The target is a bacterial AlpA family transcriptional regulator.

Target sequence: MADQAPTEERADDAPEKDEEEQRSTIYMLWPEVMRESTLSKTVIQRLMKRGKFPLPVQLSPNRVAWVRSEFEEWDEAKKRERALEVEAA

Starting nanobody, numbered sequentially along the chain like the target: QVQLVESGGGSVQAGGSLRLSCAASGRTSRLFAMAWFRQAPGKERENVAVISLISDRTYYAESVKGRFTISRDNAKNTVYLQMNSLKPEDTAVYYCAASREYFSGPYLEEAYDYWGQGTQVTVSS

Computed backbone of the complex, before any changes:
Amino acid sequence: MADQAPTEERADDAPEKDEEEQRSTIYMLWPEVMRESTLSKTVIQRLMKRGKFPLPVQLSPNRVAWVRSEFEEWDEAKKRERALEVEAA
Amino acid sequence: QVQLVESGGGSVQAGGSLRLSCAASGRTSRLFAMAWFRQAPGKERENVAVISLISDRTYYAESVKGRFTISRDNAKNTVYLQMNSLKPEDTAVYYCAASREYFSGPYLEEAYDYWGQGTQVTVSS
Repeated sequence: MADQAPTEERADDAPEKDEEEQRSTIYMLWPEVMRESTLSKTVIQRLMKRGKFPLPVQLSPNRVAWVRSEFEEWDEAKKRERALEVEAA
Repeated sequence: QVQLVESGGGSVQAGGSLRLSCAASGRTSRLFAMAWFRQAPGKERENVAVISLISDRTYYAESVKGRFTISRDNAKNTVYLQMNSLKPEDTAVYYCAASREYFSGPYLEEAYDYWGQGTQVTVSS
């Protein structure tokens, strides 16, 4: 069961979900980050090196994760840029 | 093109308080973050505090946590730095900075595209 530290359960997160449906409410792993950004691992690594993508935290020697709120801020920055371009056009 | 103007600097005795203001003008609608940096004589310029204009998330240098607070007023395009419990080590020129683009290291100088002229803060013992 995917019981996360700050949130044990949410109305839509039933306890009997497999790993693909049981996600941390605080952290995102590589598959989720690639899926949600639609960017390849190589592109994300390049952007991180240039400071243009959130950096992960090392949760253990073998696990890195992105803080979800930091990913959301990056995403919101992209949406804001698009909105300003549409309004100017 | 954004212009930043700091104000509120001055002299104060240790333990006192000051409030700095940074007014942004020009094309401010595309800014992503604003920050305060400071530079003491003979030292490198260092980040003091950052505020995201997207989410209002804040970041503070360890040396100022609990004593300084960054905030903003969207209606006036103004960012503030409330400095309490001031120490002689806080003596520096304080600079306001603003970024146009997302940057994952918001405490780094390279994240910022626009800089003010600076305002002097002097804390005497």

All structures and binding outcomes described here were computed, not measured.

The first round made G105N in the binder's CDR3, where the glycine had no steady target contact. Per the model, it probably enhanced recognition, and it was kept. The asparagine only grazed target L55, but binder F32, I54 and S55 gained packing against target E73, while binder S29 lost a backbone hydrogen bond to R80 and R57 a salt bridge to E70. Replacing a flexible glycine may have adjusted how the binder sat.

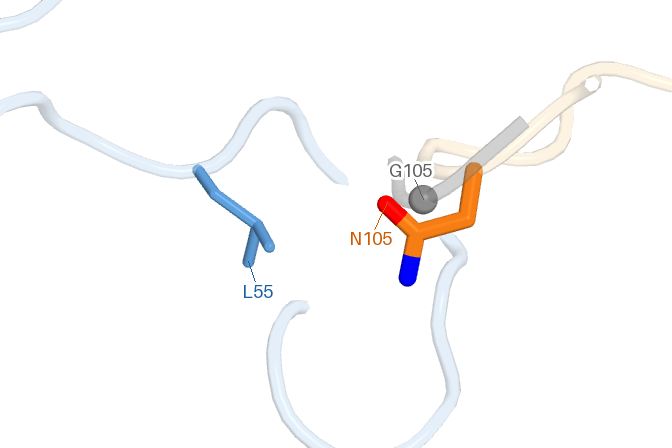
G105N beside target L55, with the old residue gray, the new one orange and the target's residues blue. In every panel, a dashed line is a polar contact in that particular model; the text follows the consensus of the predictions, so the two can differ.

Next came S52A in CDR2 with E101L and F103G in CDR3. The serine had hydrogen-bonded to target E73, the glutamate had formed a salt bridge with K52, and the phenylalanine had rested against G51 and K52. The model indicated severely impaired binding, with no reliable placement of the binder. Losing two polar pairings together was a plausible cause.

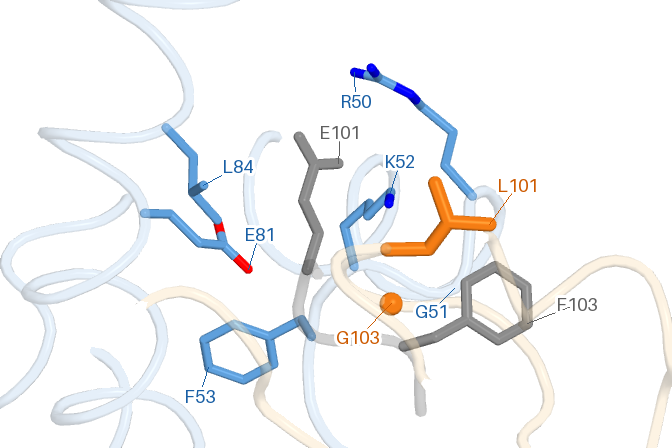
E101L and F103G laid onto the earlier pose, near target R50, G51, K52 and F53.

The third round combined R30S in CDR1 with F103N and Y107R in CDR3. R30 had leaned on target L84 and F103 on G51 and K52, while Y107 had no steady partner. Predicted binding went up, and all three were carried forward. S30 merely brushed target R80 and L84, N103 brushed G51, and R107 made no lasting contact. Removing a positive charge near R80 may have helped, but no mutation could be credited individually.

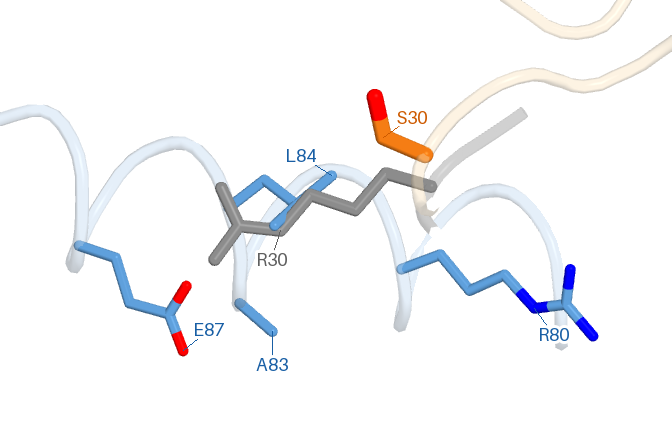
R30S near target R80, A83, L84 and E87.

L31N, S55K and Y102R followed, one in each CDR. L31 had grazed target R80, S55 had hydrogen-bonded to E73, and Y102 had nestled among K52, F53, P54, W74 and A77. The mutations seemed to leave predicted affinity far lower, and the binder's position became uncertain. Arginine probably suited the tyrosine's largely nonpolar pocket poorly, though the other changes could have contributed.

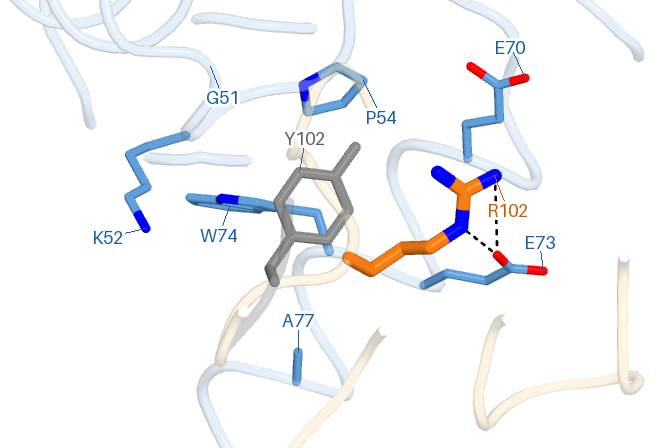
Y102R among target K52, P54, E73, W74 and A77.

The fifth round tried S30R, R100T and S104T. Binder S30 had lightly touched target R80 and L84, and R100 had skimmed E81; S104 had lain against G51, hydrogen-bonded backbone to backbone. The computed effect on binding was strongly unfavorable. Yet R30 reached target E81, T100 still skimmed it, and T104 kept the backbone bond while adding hydrogen bonds to the G51 and F53 backbone and packing against L55. Binder L31 gained a backbone bond to target R80, and S55 lost its packing against E73. These mostly added contacts did not explain the decline.

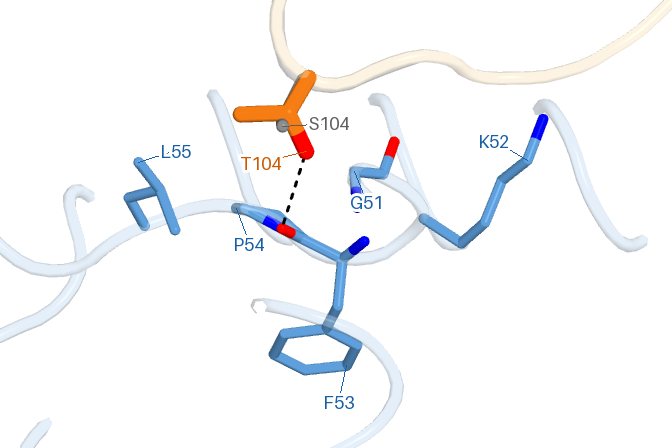
S104T beside target G51, F53 and L55.

D56G then changed a CDR2 aspartate that had no steady target contact. This binder was predicted to be comparable to the best design so far, and was not adopted. The glycine made no contact either, suggesting that the aspartate contributed little.

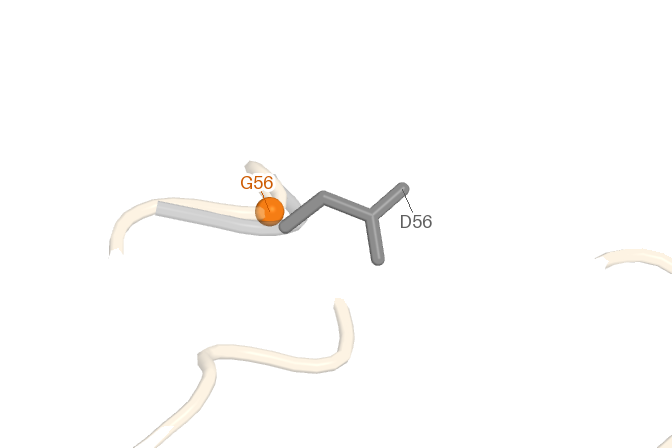
D56G, with no target residue close enough to draw.

S99T altered a CDR3 serine that likewise lacked a regular partner. Per the model, it probably left recognition intact, and the best design so far stood. The threonine also stayed clear of the target, so its extra methyl group apparently had little to act on.

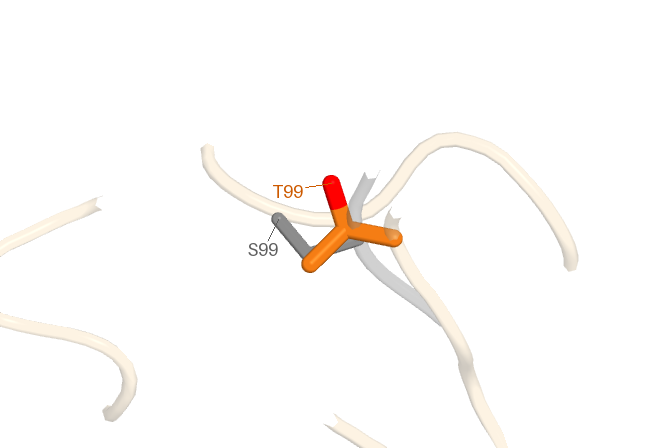
S99T, with no target residue near enough to appear.

The eighth round joined S29I, L53R and N103T. Binder S29 and L53 had both grazed target R80, and N103 had grazed G51. Modelled binding was badly impaired, and no dependable complex emerged. An arginine placed near target R80 may have been repelled, though it was not tested alone.

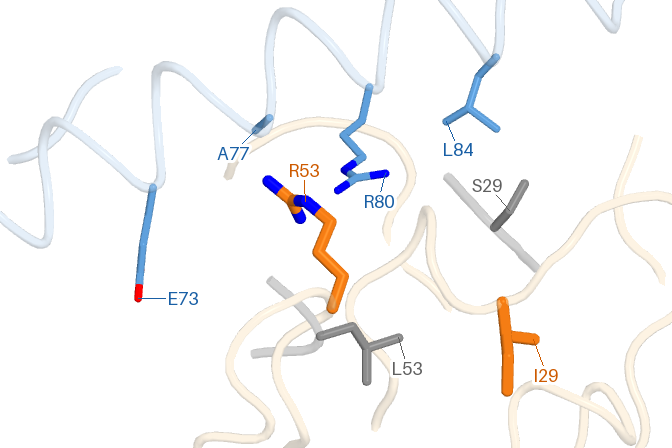
L53R and S29I near target E73, A77, R80 and L84.

F32M, Y102D and S104L came next. Binder F32 had pressed against target E73, Y102 had filled its pocket, and S104 had held the G51 backbone. The prediction was that binding fell steeply, with the binding mode unresolved. A short, charged aspartate seemed a poor substitute for a ring against target P54 and W74, although two other contacting residues changed with it.

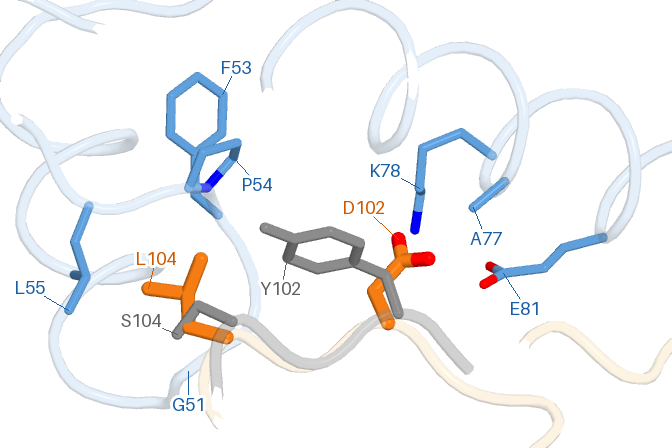
Y102D and S104L laid onto the earlier pose, near target G51, P54, L55 and A77.

The tenth round made L31W, Y102E and N103H, replacing light contacts with target R80 and G51 at either end of the list and the pocket tyrosine between them. Affinity appeared much lower in the model, which could not place the binder with confidence. Glutamate, though longer than aspartate, presumably still brought charge where a broad ring fitted better; the other mutations' share was unknown.

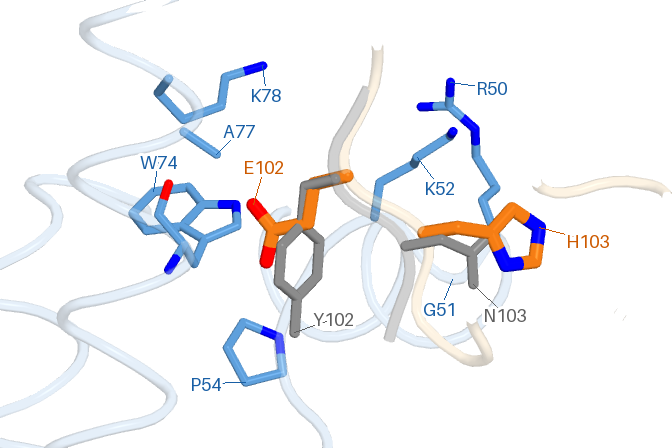
Y102E and N103H laid onto the earlier pose, near target G51, K52, P54 and W74.

D56G and S99T then returned alongside A111I in CDR3. None of the original residues had steadily touched the target. The predicted effect on binding was favorable, and all three were kept. The new residues made no steady contact either, but binder L31 gained a backbone hydrogen bond to target R80, and N103 settled against G51. Since D56G and S99T had each been neutral, A111I or the combination probably acted indirectly, perhaps through loop shape.

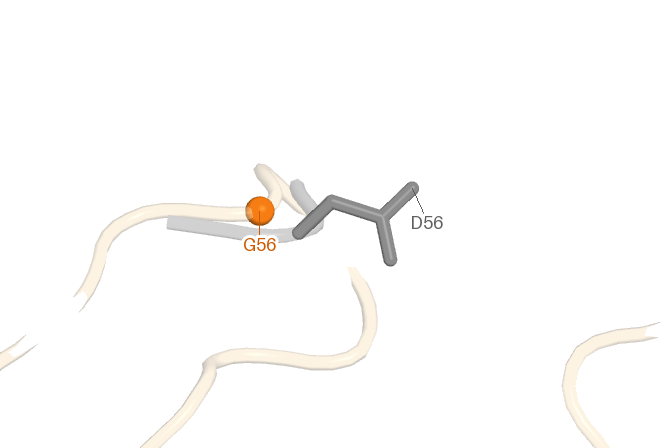
D56G in the triple mutant, with no target residue within drawing range.

The twelfth round brought L53F, Y102S and S104N. Binder L53 had brushed target R80, S104 had bonded to G51, and Y102 had occupied its pocket while making a backbone hydrogen bond to K52. This binder was predicted to be far weaker than the best design so far, and had no trustworthy orientation. Among other possible causes, serine would have left most of the pocket empty.

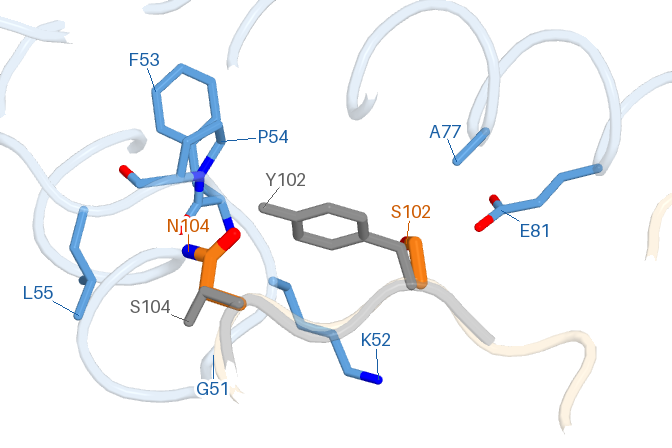
Y102S and S104N laid onto the earlier pose, near target G51, K52, F53 and P54.

R27Y in CDR1 was then combined with N103P and S104W. R27 had skimmed target L84 and A88, while N103 and S104 had lain against G51. Per the model, recognition was probably greatly impaired, and the docking became unreliable. Proline's restricted backbone and tryptophan's bulk may have disturbed the close approach to G51.

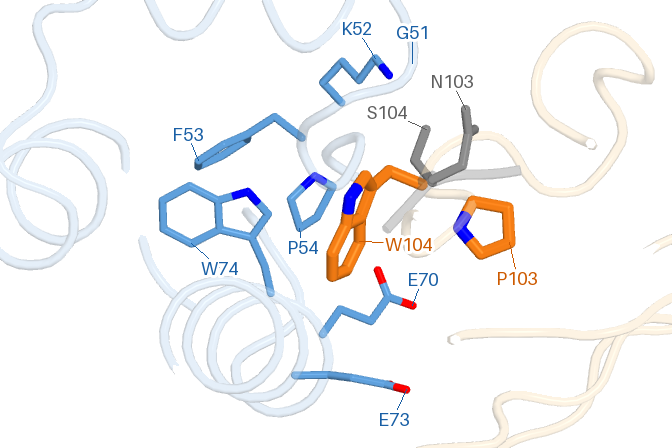
S104W and N103P near target G51, K52, F53 and P54.

The fourteenth round tried F32Y, Y102W and N103I, at binder positions that had contacted target E73, the pocket and G51, respectively. The model indicated impaired binding, though the complex held together. Y32 and I103 kept their partners, and W102 filled the same pocket, adding packing and a hydrogen bond to target E73 but losing the backbone bond to K52. An aromatic ring apparently preserved the binding mode; the lost bond was one possible reason for the decline.

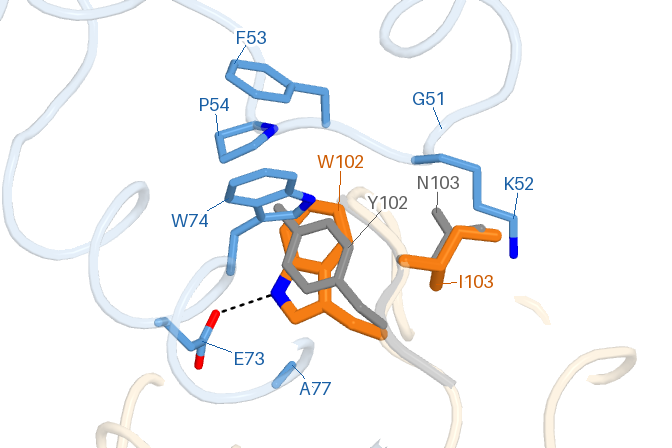
Y102W and N103I beside target G51, K52, P54, E73 and W74.

R27G, F32D and S55D followed. Binder R27 had grazed target L84 and A88, F32 had leaned on E73, and S55 had hydrogen-bonded to that same glutamate. Computed binding dropped sharply, leaving no credible arrangement of the pair. Two new carboxylates beside target E73 would probably have repelled it.

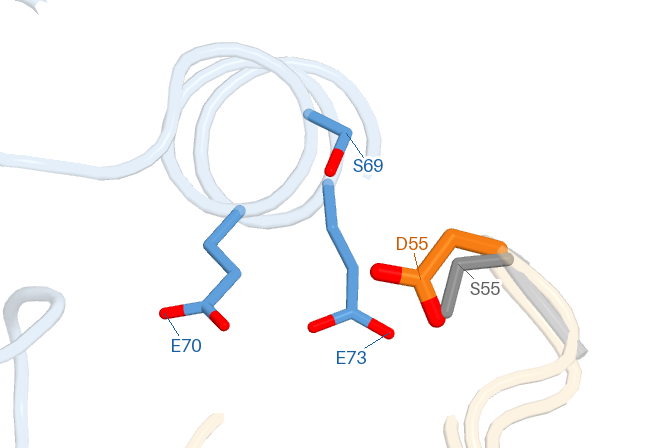
S55D laid onto the earlier pose, near target S69, E70 and E73.

Y102M was tested alone, replacing the tyrosine that lay among target K52, F53, P54, W74 and A77. It seemed to leave predicted affinity far lower, with no well-defined complex. Here the loss belonged to one position. Methionine is hydrophobic but flexible, so the pocket probably needed a flat aromatic surface, consistent with only tryptophan having preserved the binding mode among the replacements.

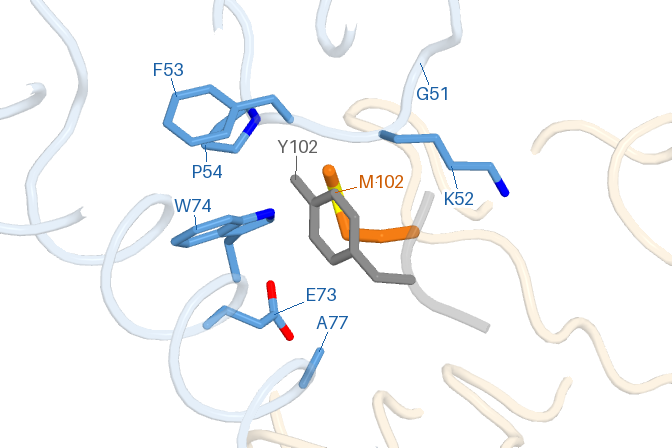
Y102M among target K52, F53, P54, W74 and A77.

Another round combined R27V, I54R and N103G. Binder R27 had brushed target L84 and A88, CDR2's I54 had spanned E73, E76, A77 and R80, and N103 had rested on G51. The predicted effect was strongly unfavorable, and the binder's placement was again uncertain. Despite the nearby glutamates, arginine may have fitted poorly over A77 and beside R80, though its effect was not isolated.

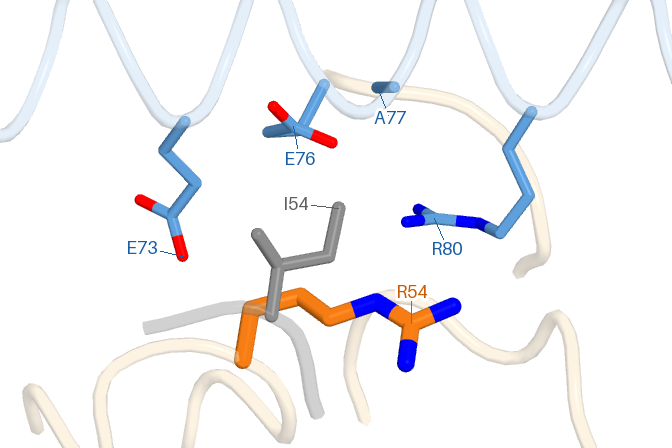
I54R near target E73, E76, A77 and R80.

The best design overall came from the eleventh round and carried R30S, D56G, S99T, F103N, G105N, Y107R and A111I. It was predicted to bind far better than the start, with a confidently modelled interface.

Final sequence: QVQLVESGGGSVQAGGSLRLSCAASGRTSSLFAMAWFRQAPGKERENVAVISLISGRTYYAESVKGRFTISRDNAKNTVYLQMNSLKPEDTAVYYCAATREYNSNPRLEEIYDYWGQGTQVTVSS

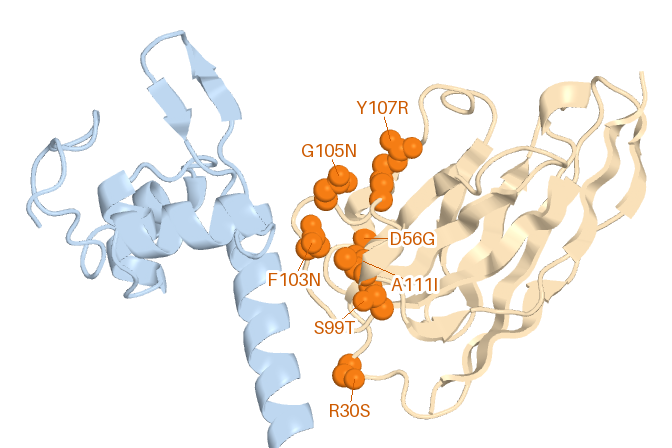
The final complex, with the target pale blue, the binder pale orange and the mutated side chains as orange spheres.

The predictions favored, most clearly, tyrosine at binder position 102, filling the pocket of target K52, F53, P54, W74 and A77. Around it, binder E101 paired with target K52, and N103 and a small S104 followed the loop at G51. On the target's helical face, the favored design offered E73 hydroxyls from S52 and S55 and the ring of F32, met E70 with R57, and laid the nonpolar I54 across A77 and its neighbors. The backbones of binder S29 and L31 held target R80, and R100 rested against L84.

The predictions disfavored nonaromatic residues at binder position 102. Less certainly, because mutations came in groups, they argued against acids facing target E73, arginines near target R80 and anything larger than serine at binder position 104. The predicted gains came from changes at the rim or away from the interface that left the central side chains in place.